The target is a YokE-like PH domain-containing protein from Bacillota: MAKYTKSFQGNYNHFLKYIENEIIQGSMSATIEDRHQSVINNVQCTILVFERYSYIGGNRVSMNVTILGYQDYIELIAITAGGSQATFFKVNTWGEEAFLDKIIDPVEEYIKKNKRR

The starting binder is a 90-residue minibinder: SVKRALKIGSDILEEAKKPDNDKSLSNEETLEKIKRQYIKAAETLTSLIGIAKKAGDKKAEERLKEMAMQAGKHLKERAQKAVEKIAAEQ

A model of the two together, with the target as the first chain:
């Protein structure tokens, strides 16, 4: 398993649209396998489950992205897991790390562009 | 092009086959180098397979998938050897 978390200020709906567009347009070779949205006491939550097949690893890799929004605060949590058991070695986690990089870059770019002085 | 994609895929496979002989690297540094090679190869091969698929070249697509699986096998074997050496150092 590999994990990325980021907390920043921004517009929740604008960021959500950005991330969904980046995945669709960004040539991740991944599909959205599931989506869930809920709101509890003004805290917005979106869960996106992405999946791709890794030929170099010989397995499916999934990524759960959870986005929380409260006022102008956003927290993103991305966690990857392999589709097969990691019974031998850390190499299955390397495919998880490679998939995680595909969400890290657009998130960091969004924060950079939307964090004006 | 599909021809360039097959060439790049072949080069990645050949690099995956090379033994780890750099004595200036510790076994842990060797493992980290293999990890970086694996991650870069995974990224590149996924893109190359996509190129062949978009071009409709089924034969090239299947060759690239096979190159990816073989490169992964070699990289895993090299990583296992490095892990065994680290364990032997205690």
């Amino acid at each position: 398993m590999a994990k990325y978390t980021k907390s920043f200020q921004g517009n929740y709906n604008h960021f959500l649209k950005y991330i969904e567009n980046e995945i669709i347009q960004g040539s991740m070779s991944a599909t959205i396998e599931d989506r869930h949205q809920s709101v509890i006491n003004n805290v917005q939550c979106t869960i996106l489950v992405f999946e791709r097949y890794s030929y170099i690893g010989g397995n499916r890799v999934s990524m759960n992205v959870t986005i929380l929004g409260y006022q102008d605060y956003i927290e993103l949590i991305a966690i990857t897991a392999g589709g097969s058991q990691a019974t031998f070695f850390k190499v299955n986690t390397w495919g998880e790390e490679a998939f995680l990089d595909k969400i890290i870059d657009p998130v960091e770019e969004y924060i950079k562009k939307n964090k004006r002085r | 092009s599909v021809k360039r994609a097959l060439k790049i895929g072949s080069d990645i496979l050949e690099e995956a086959k090379k033994p780890d002989n750099d004595k200036s690297l510790s076994n842990e540094e060797t493992l980290e180098k293999i990890k970086r090679q694996y991650i870069k190869a995974a990224e590149t091969l996924t893109s190359l397979i996509g190129i062949a698929k978009k071009a409709g070249d089924k034969k090239a697509e299947e060759r690239l998938k096979e190159m990816a699986m073989q490169a992964g096998k070699h990289l895993k074997e090299r990583a296992q050897k490095a892990v065994e050496k680290i364990a032997a150092e205690q």

The target site combines a helical stretch, bearing V91, W94, E97, A98 and K102, with nearby strand and loop residues, including Y55, I56 and G57. The binder meets it with helices 2 and 3. All structures and effects on binding described here are computed rather than measured.

Each mutant carries replacements in the binder and is compared with the reference, the best design so far. Replacements carry forward only when a mutant becomes the new reference.

## Mutant 1

What does K65I do in helix 3?

The predicted effect is neutral. Isoleucine gives up lysine's hydrogen bond to target Y55 but still rests against the ring, suggesting that this bond adds little.

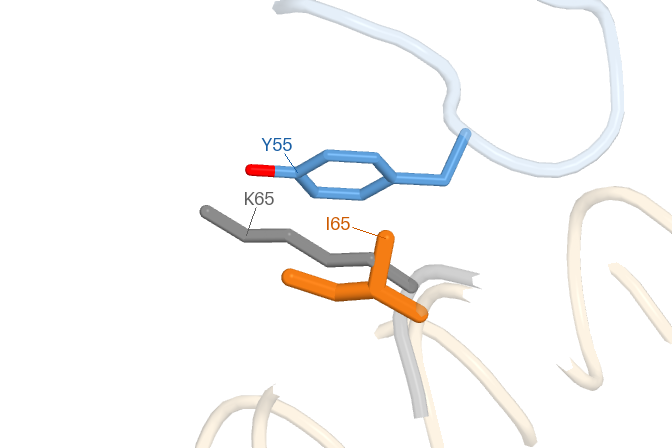
K65I beside target Y55, with the old side chain gray, the new one orange and the target blue. Each close-up shows one of several predicted models, with close polar atoms joined by dashes; the text goes by what most predictions agree on, which may be fewer bonds.

## Mutant 2

How does A79L, in helix 3, fare?

It scores below the reference. Alanine sits against target W94, whereas the leucine mutant cannot be placed reliably on the target. The space beside the tryptophan may be too tight for leucine.

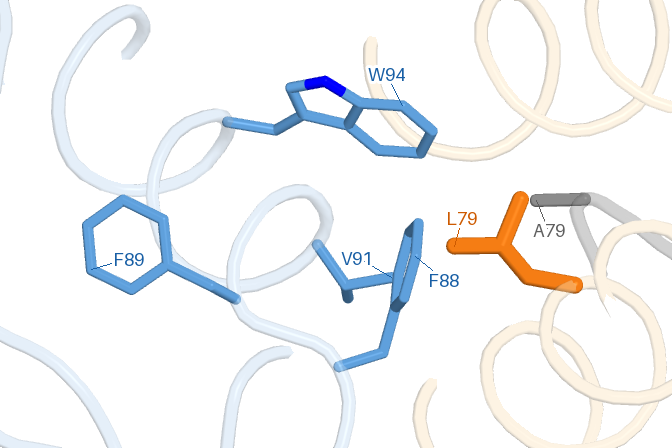
A79L with target F88, F89, V91 and W94.

## Mutant 3

What follows from combining K35E and L45F in helix 2 with Q80R in helix 3?

The combination is predicted to diminish binding, and its binding geometry is uncertain. In the reference, K35 lies on target W94 and pairs with target E97, while the other two positions contribute little contact. Glutamate could repel E97, though it is not tested alone.

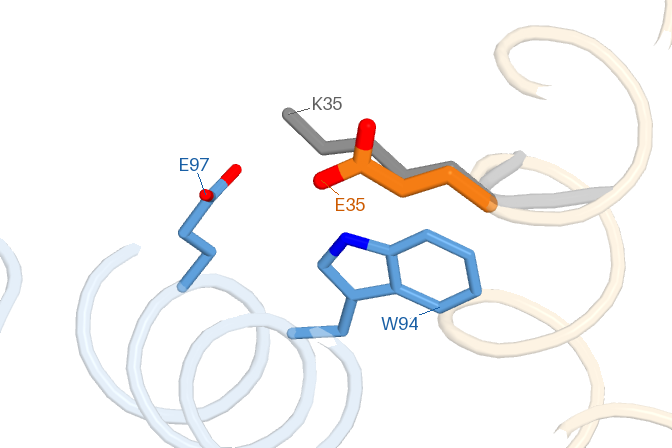
K35E overlaid on the reference pose, with target W94 and E97.

## Mutant 4

How does A68Y in helix 3 compare with the reference?

It is far inferior by the score. Alanine fits against target Y55, and with tyrosine no dependable complex emerges. A large, rigid ring probably crowds this target loop.

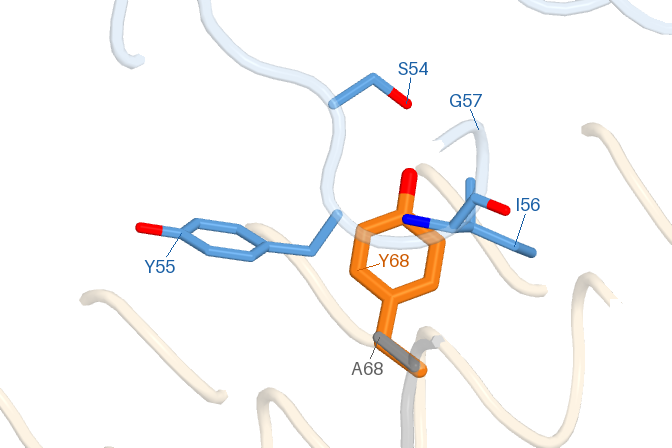
A68Y overlaid on the reference pose, with target S54, Y55, I56 and G57.

## Mutant 5

What is the effect of A79V in helix 3?

The mutant scores about level with the reference. Valine keeps the contact with target W94 and adds target V91, while binder I34 loses touch with W94. Position 79 seems to have room for valine but not leucine.

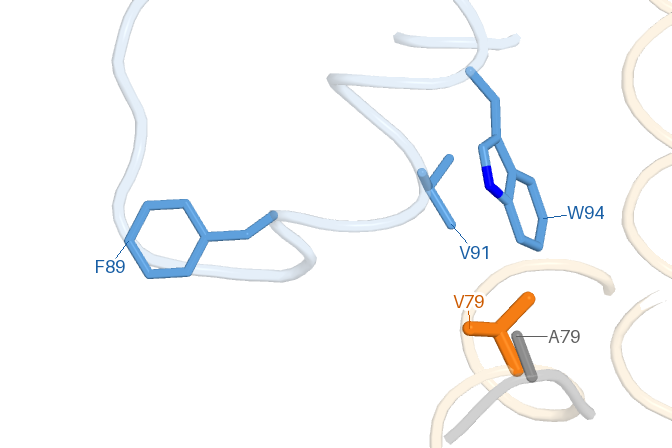
A79V with target F89, V91 and W94.

## Mutant 6

Where does L45F, in helix 2, rank on its own?

It is predicted to be neutral. Leucine only grazes target I56, and phenylalanine finds no lasting partner, so the position appears peripheral. Binder E43 also stops nestling against target K102, at no evident cost.

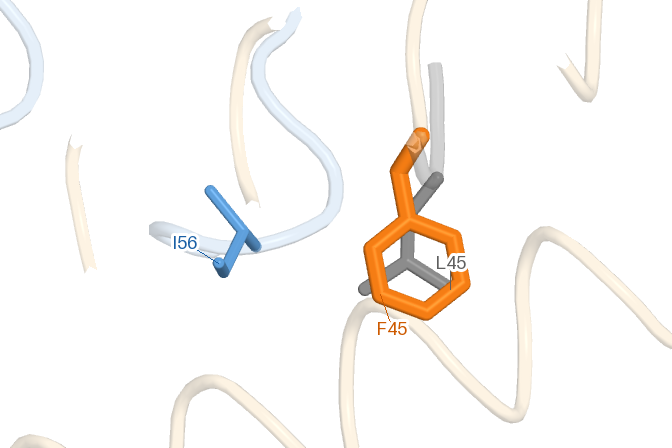
L45F with target I56.

## Mutant 7

What happens when A41Y and L45Y in helix 2 join A68L in helix 3?

The predicted effect is negative. Like the residues they replace, the tyrosines hardly engage the target. L68 touches target I56 as well as Y55, but Y55 loses its contact with binder I49 and its hydrogen bond to binder K65. Packing between binder E43 and target K102 also disappears. The combined bulk may shift the helices, though no single replacement can be blamed.

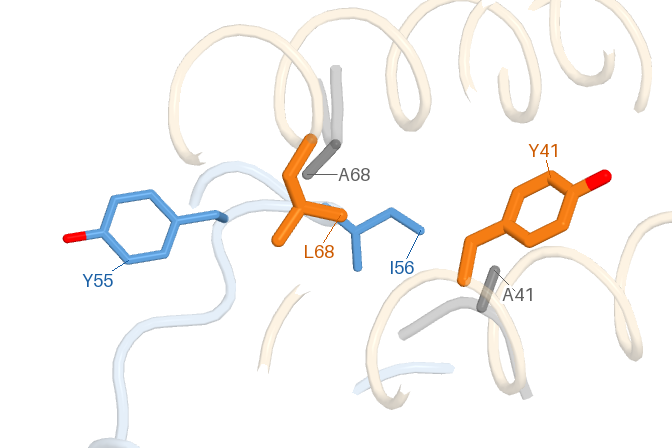
A68L and A41Y with target Y55 and I56.

## Mutant 8

How does helix 3 respond to A68E?

Predicted binding is essentially unchanged. Glutamate retains the contact with target Y55, reaches target I56 and hydrogen-bonds to its backbone, while binder E43 loses its packing against target K102. A flexible chain may fit where tyrosine cannot, with the cost of partly burying a charge offsetting the new bond.

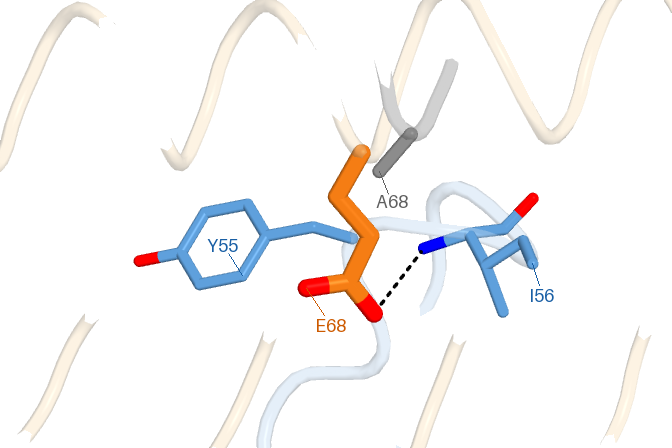
A68E with target Y55 and I56.

## Mutant 9

What comes of Y38N in helix 2 together with L75V and V83H in helix 3?

This mutant scores far below the reference, with no trustworthy placement. Y38 ordinarily spans target I56, V91 and W94, L75 skims target I56, and V83 meets target F89. Shrinking the central ring to a small amide is a plausible cause, but the three effects cannot be separated.

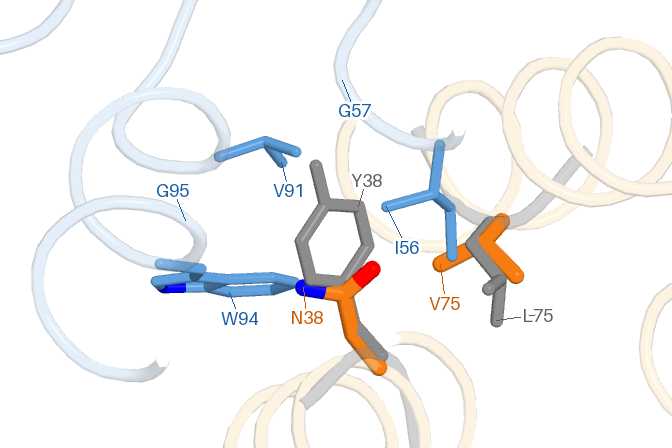
Y38N and L75V overlaid on the reference pose, with target I56, V91 and W94.

## Mutant 10

How does K65L in helix 3 score?

It roughly ties with the reference. Leucine stays against target Y55 without the hydrogen bond. Binder T46 now touches that ring and binder K53 hydrogen-bonds to it, perhaps compensating, while binder E43 no longer lies against target K102.

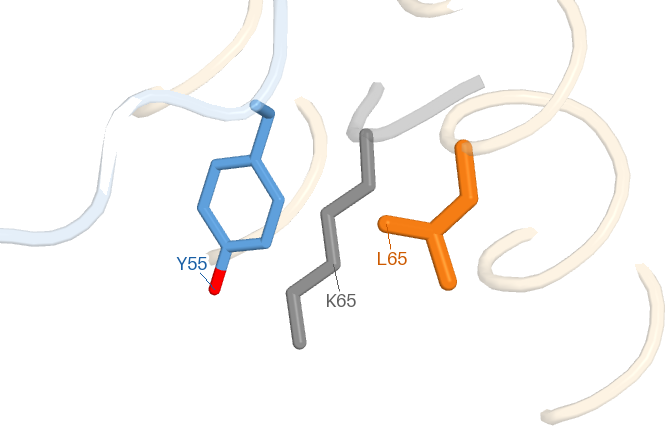
K65L with target Y55.

## Mutant 11

What does K35W do in helix 2?

It is predicted to be deleterious. Tryptophan covers target W94, E97 and A98 but forfeits lysine's salt bridge to E97. Complementary charge appears to matter more here than extra surface.

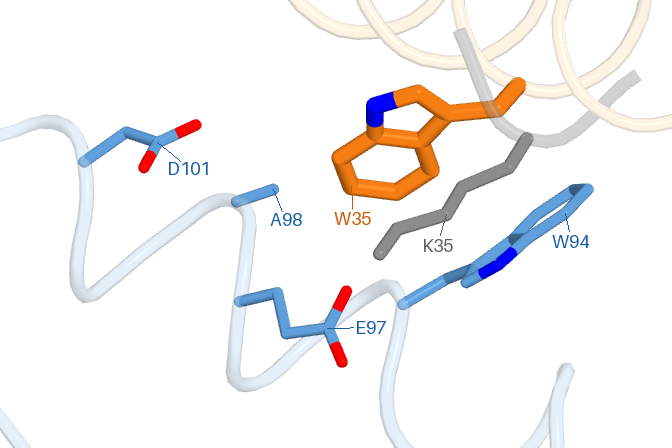
K35W with target W94, E97, A98 and D101.

## Mutant 12

How do L31A, K35I and E43L, all in helix 2, perform together?

The mutant is inferior by the score, and its position on the target is unresolved. It shortens L31, which touches target W94, and removes the charges that pair with target E97 and K102. Any of these losses could contribute.

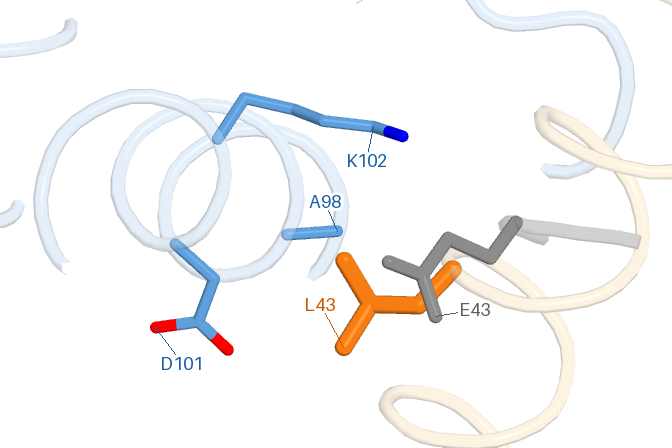
E43L with target A98, D101 and K102.

## Mutant 13

What results from I39M in helix 2 with Q80K and V83D in helix 3?

The set is predicted to boost binding, and this mutant becomes the reference. Where isoleucine meets only target A98, the longer, flexible methionine also reaches W94 and E97. K80 touches target F88, whereas glutamine has no steady partner. D83 trades valine's contact with target F89 for F88 and forms a salt bridge with target K90. Both packing and charge pairing may help, but their shares are unknown.

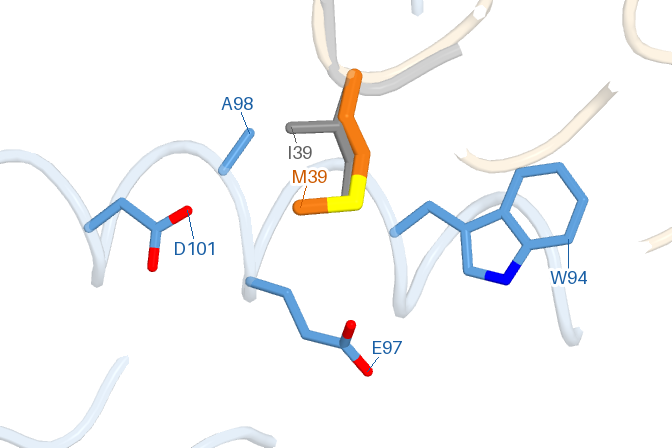
I39M with target W94, E97, A98 and D101.

## Mutant 14

How does this reference respond to E43Y in helix 2 plus M69W and K80W in helix 3?

The predicted effect is strongly negative, and no convincing complex is found. The mutant gives up E43, which in this reference forms salt bridges with target R52 and K102. It also puts bulky rings where M69 meets target Y55 and K80 meets target F88. Crowding, lost polar contacts or both could be responsible.

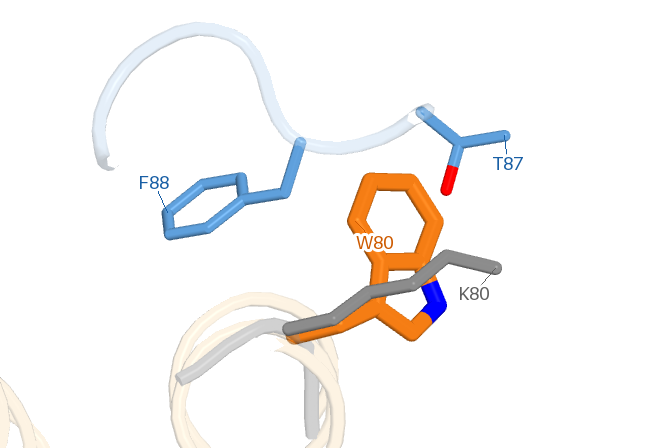
K80W overlaid on the reference pose, with target T87 and F88.

## Mutant 15

What is the effect of E43N in helix 2?

The mutant is far superior by the score and becomes the reference. Glutamate's two salt bridges give way to hydrogen bonds with target R52 and the backbone of target A98, with packing against A98 and K102. The shorter, neutral amide can both donate and accept hydrogen bonds, which may allow a closer fit to the target helix.

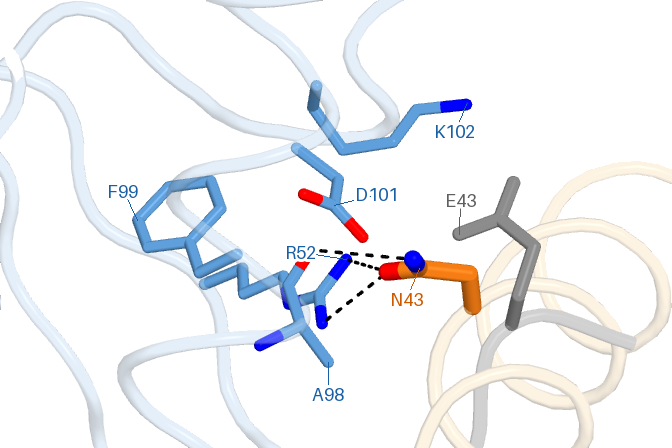
E43N with target R52, A98, F99, D101 and K102.

## Mutant 16

How does G72N in helix 3 fare?

It scores below the reference. Glycine scarcely reaches target I56, while asparagine touches it and bonds to its backbone. Binder K53 also gains a hydrogen bond to target Y55. However, binder K65 and K76 lose their bonds to target Y55 and G57, respectively, and binder M69 leaves Y55. The added side chain seems to disturb how this loop is held.

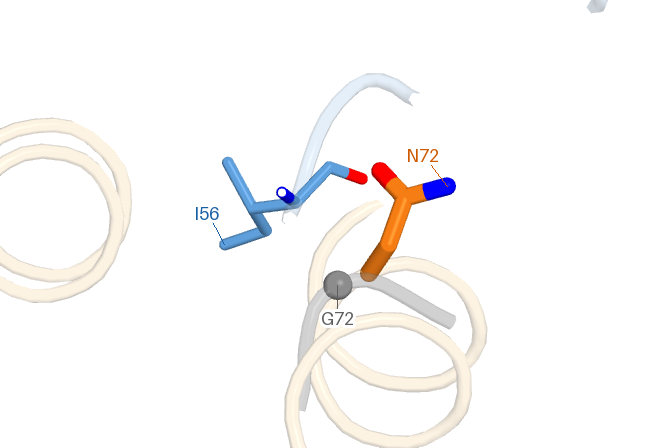
G72N with target I56.

## What the predictions favor

The best design is mutant 15, which carries I39M, E43N, Q80K and V83D and scores far above the start: SVKRALKIGSDILEEAKKPDNDKSLSNEETLEKIKRQYMKAANTLTSLIGIAKKAGDKKAEERLKEMAMQAGKHLKERAKKADEKIAAEQ

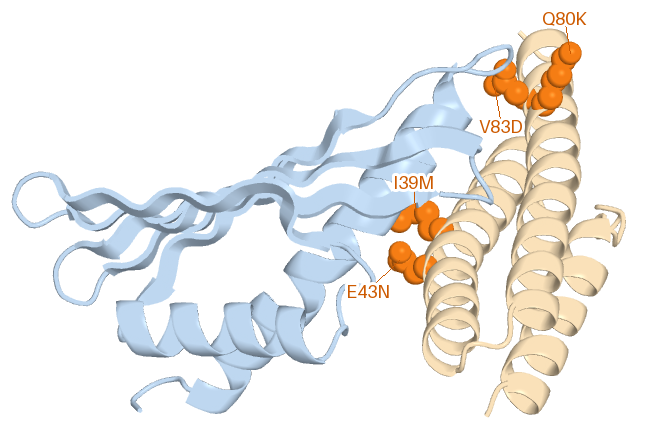
The final complex, with the target pale blue, the binder pale orange and side chains that differ from the start as orange spheres.

In this confidently modelled interface, binder L31, I34, Y38, M39 and A79 form a largely nonpolar cradle for target W94. Binder I49, K65, A68 and M69 surround target Y55, and binder K76 bonds to the backbone of target G57.

The predictions favor a positive charge at binder position 35, facing target E97, and a short neutral amide at 43, the clearest single gain. They also favor M39, K80 and D83 as a set, with D83 pairing with target K90, although K80 is not among the final contacts.

Binder position 65 tolerates aliphatic side chains, 68 accepts alanine or glutamate, and 79 accepts alanine or valine. The predictions argue against tyrosine at 68, asparagine in place of glycine at 72 and leucine at 79. Less certainly, they discourage removing the ring at 38 or adding several large rings at once.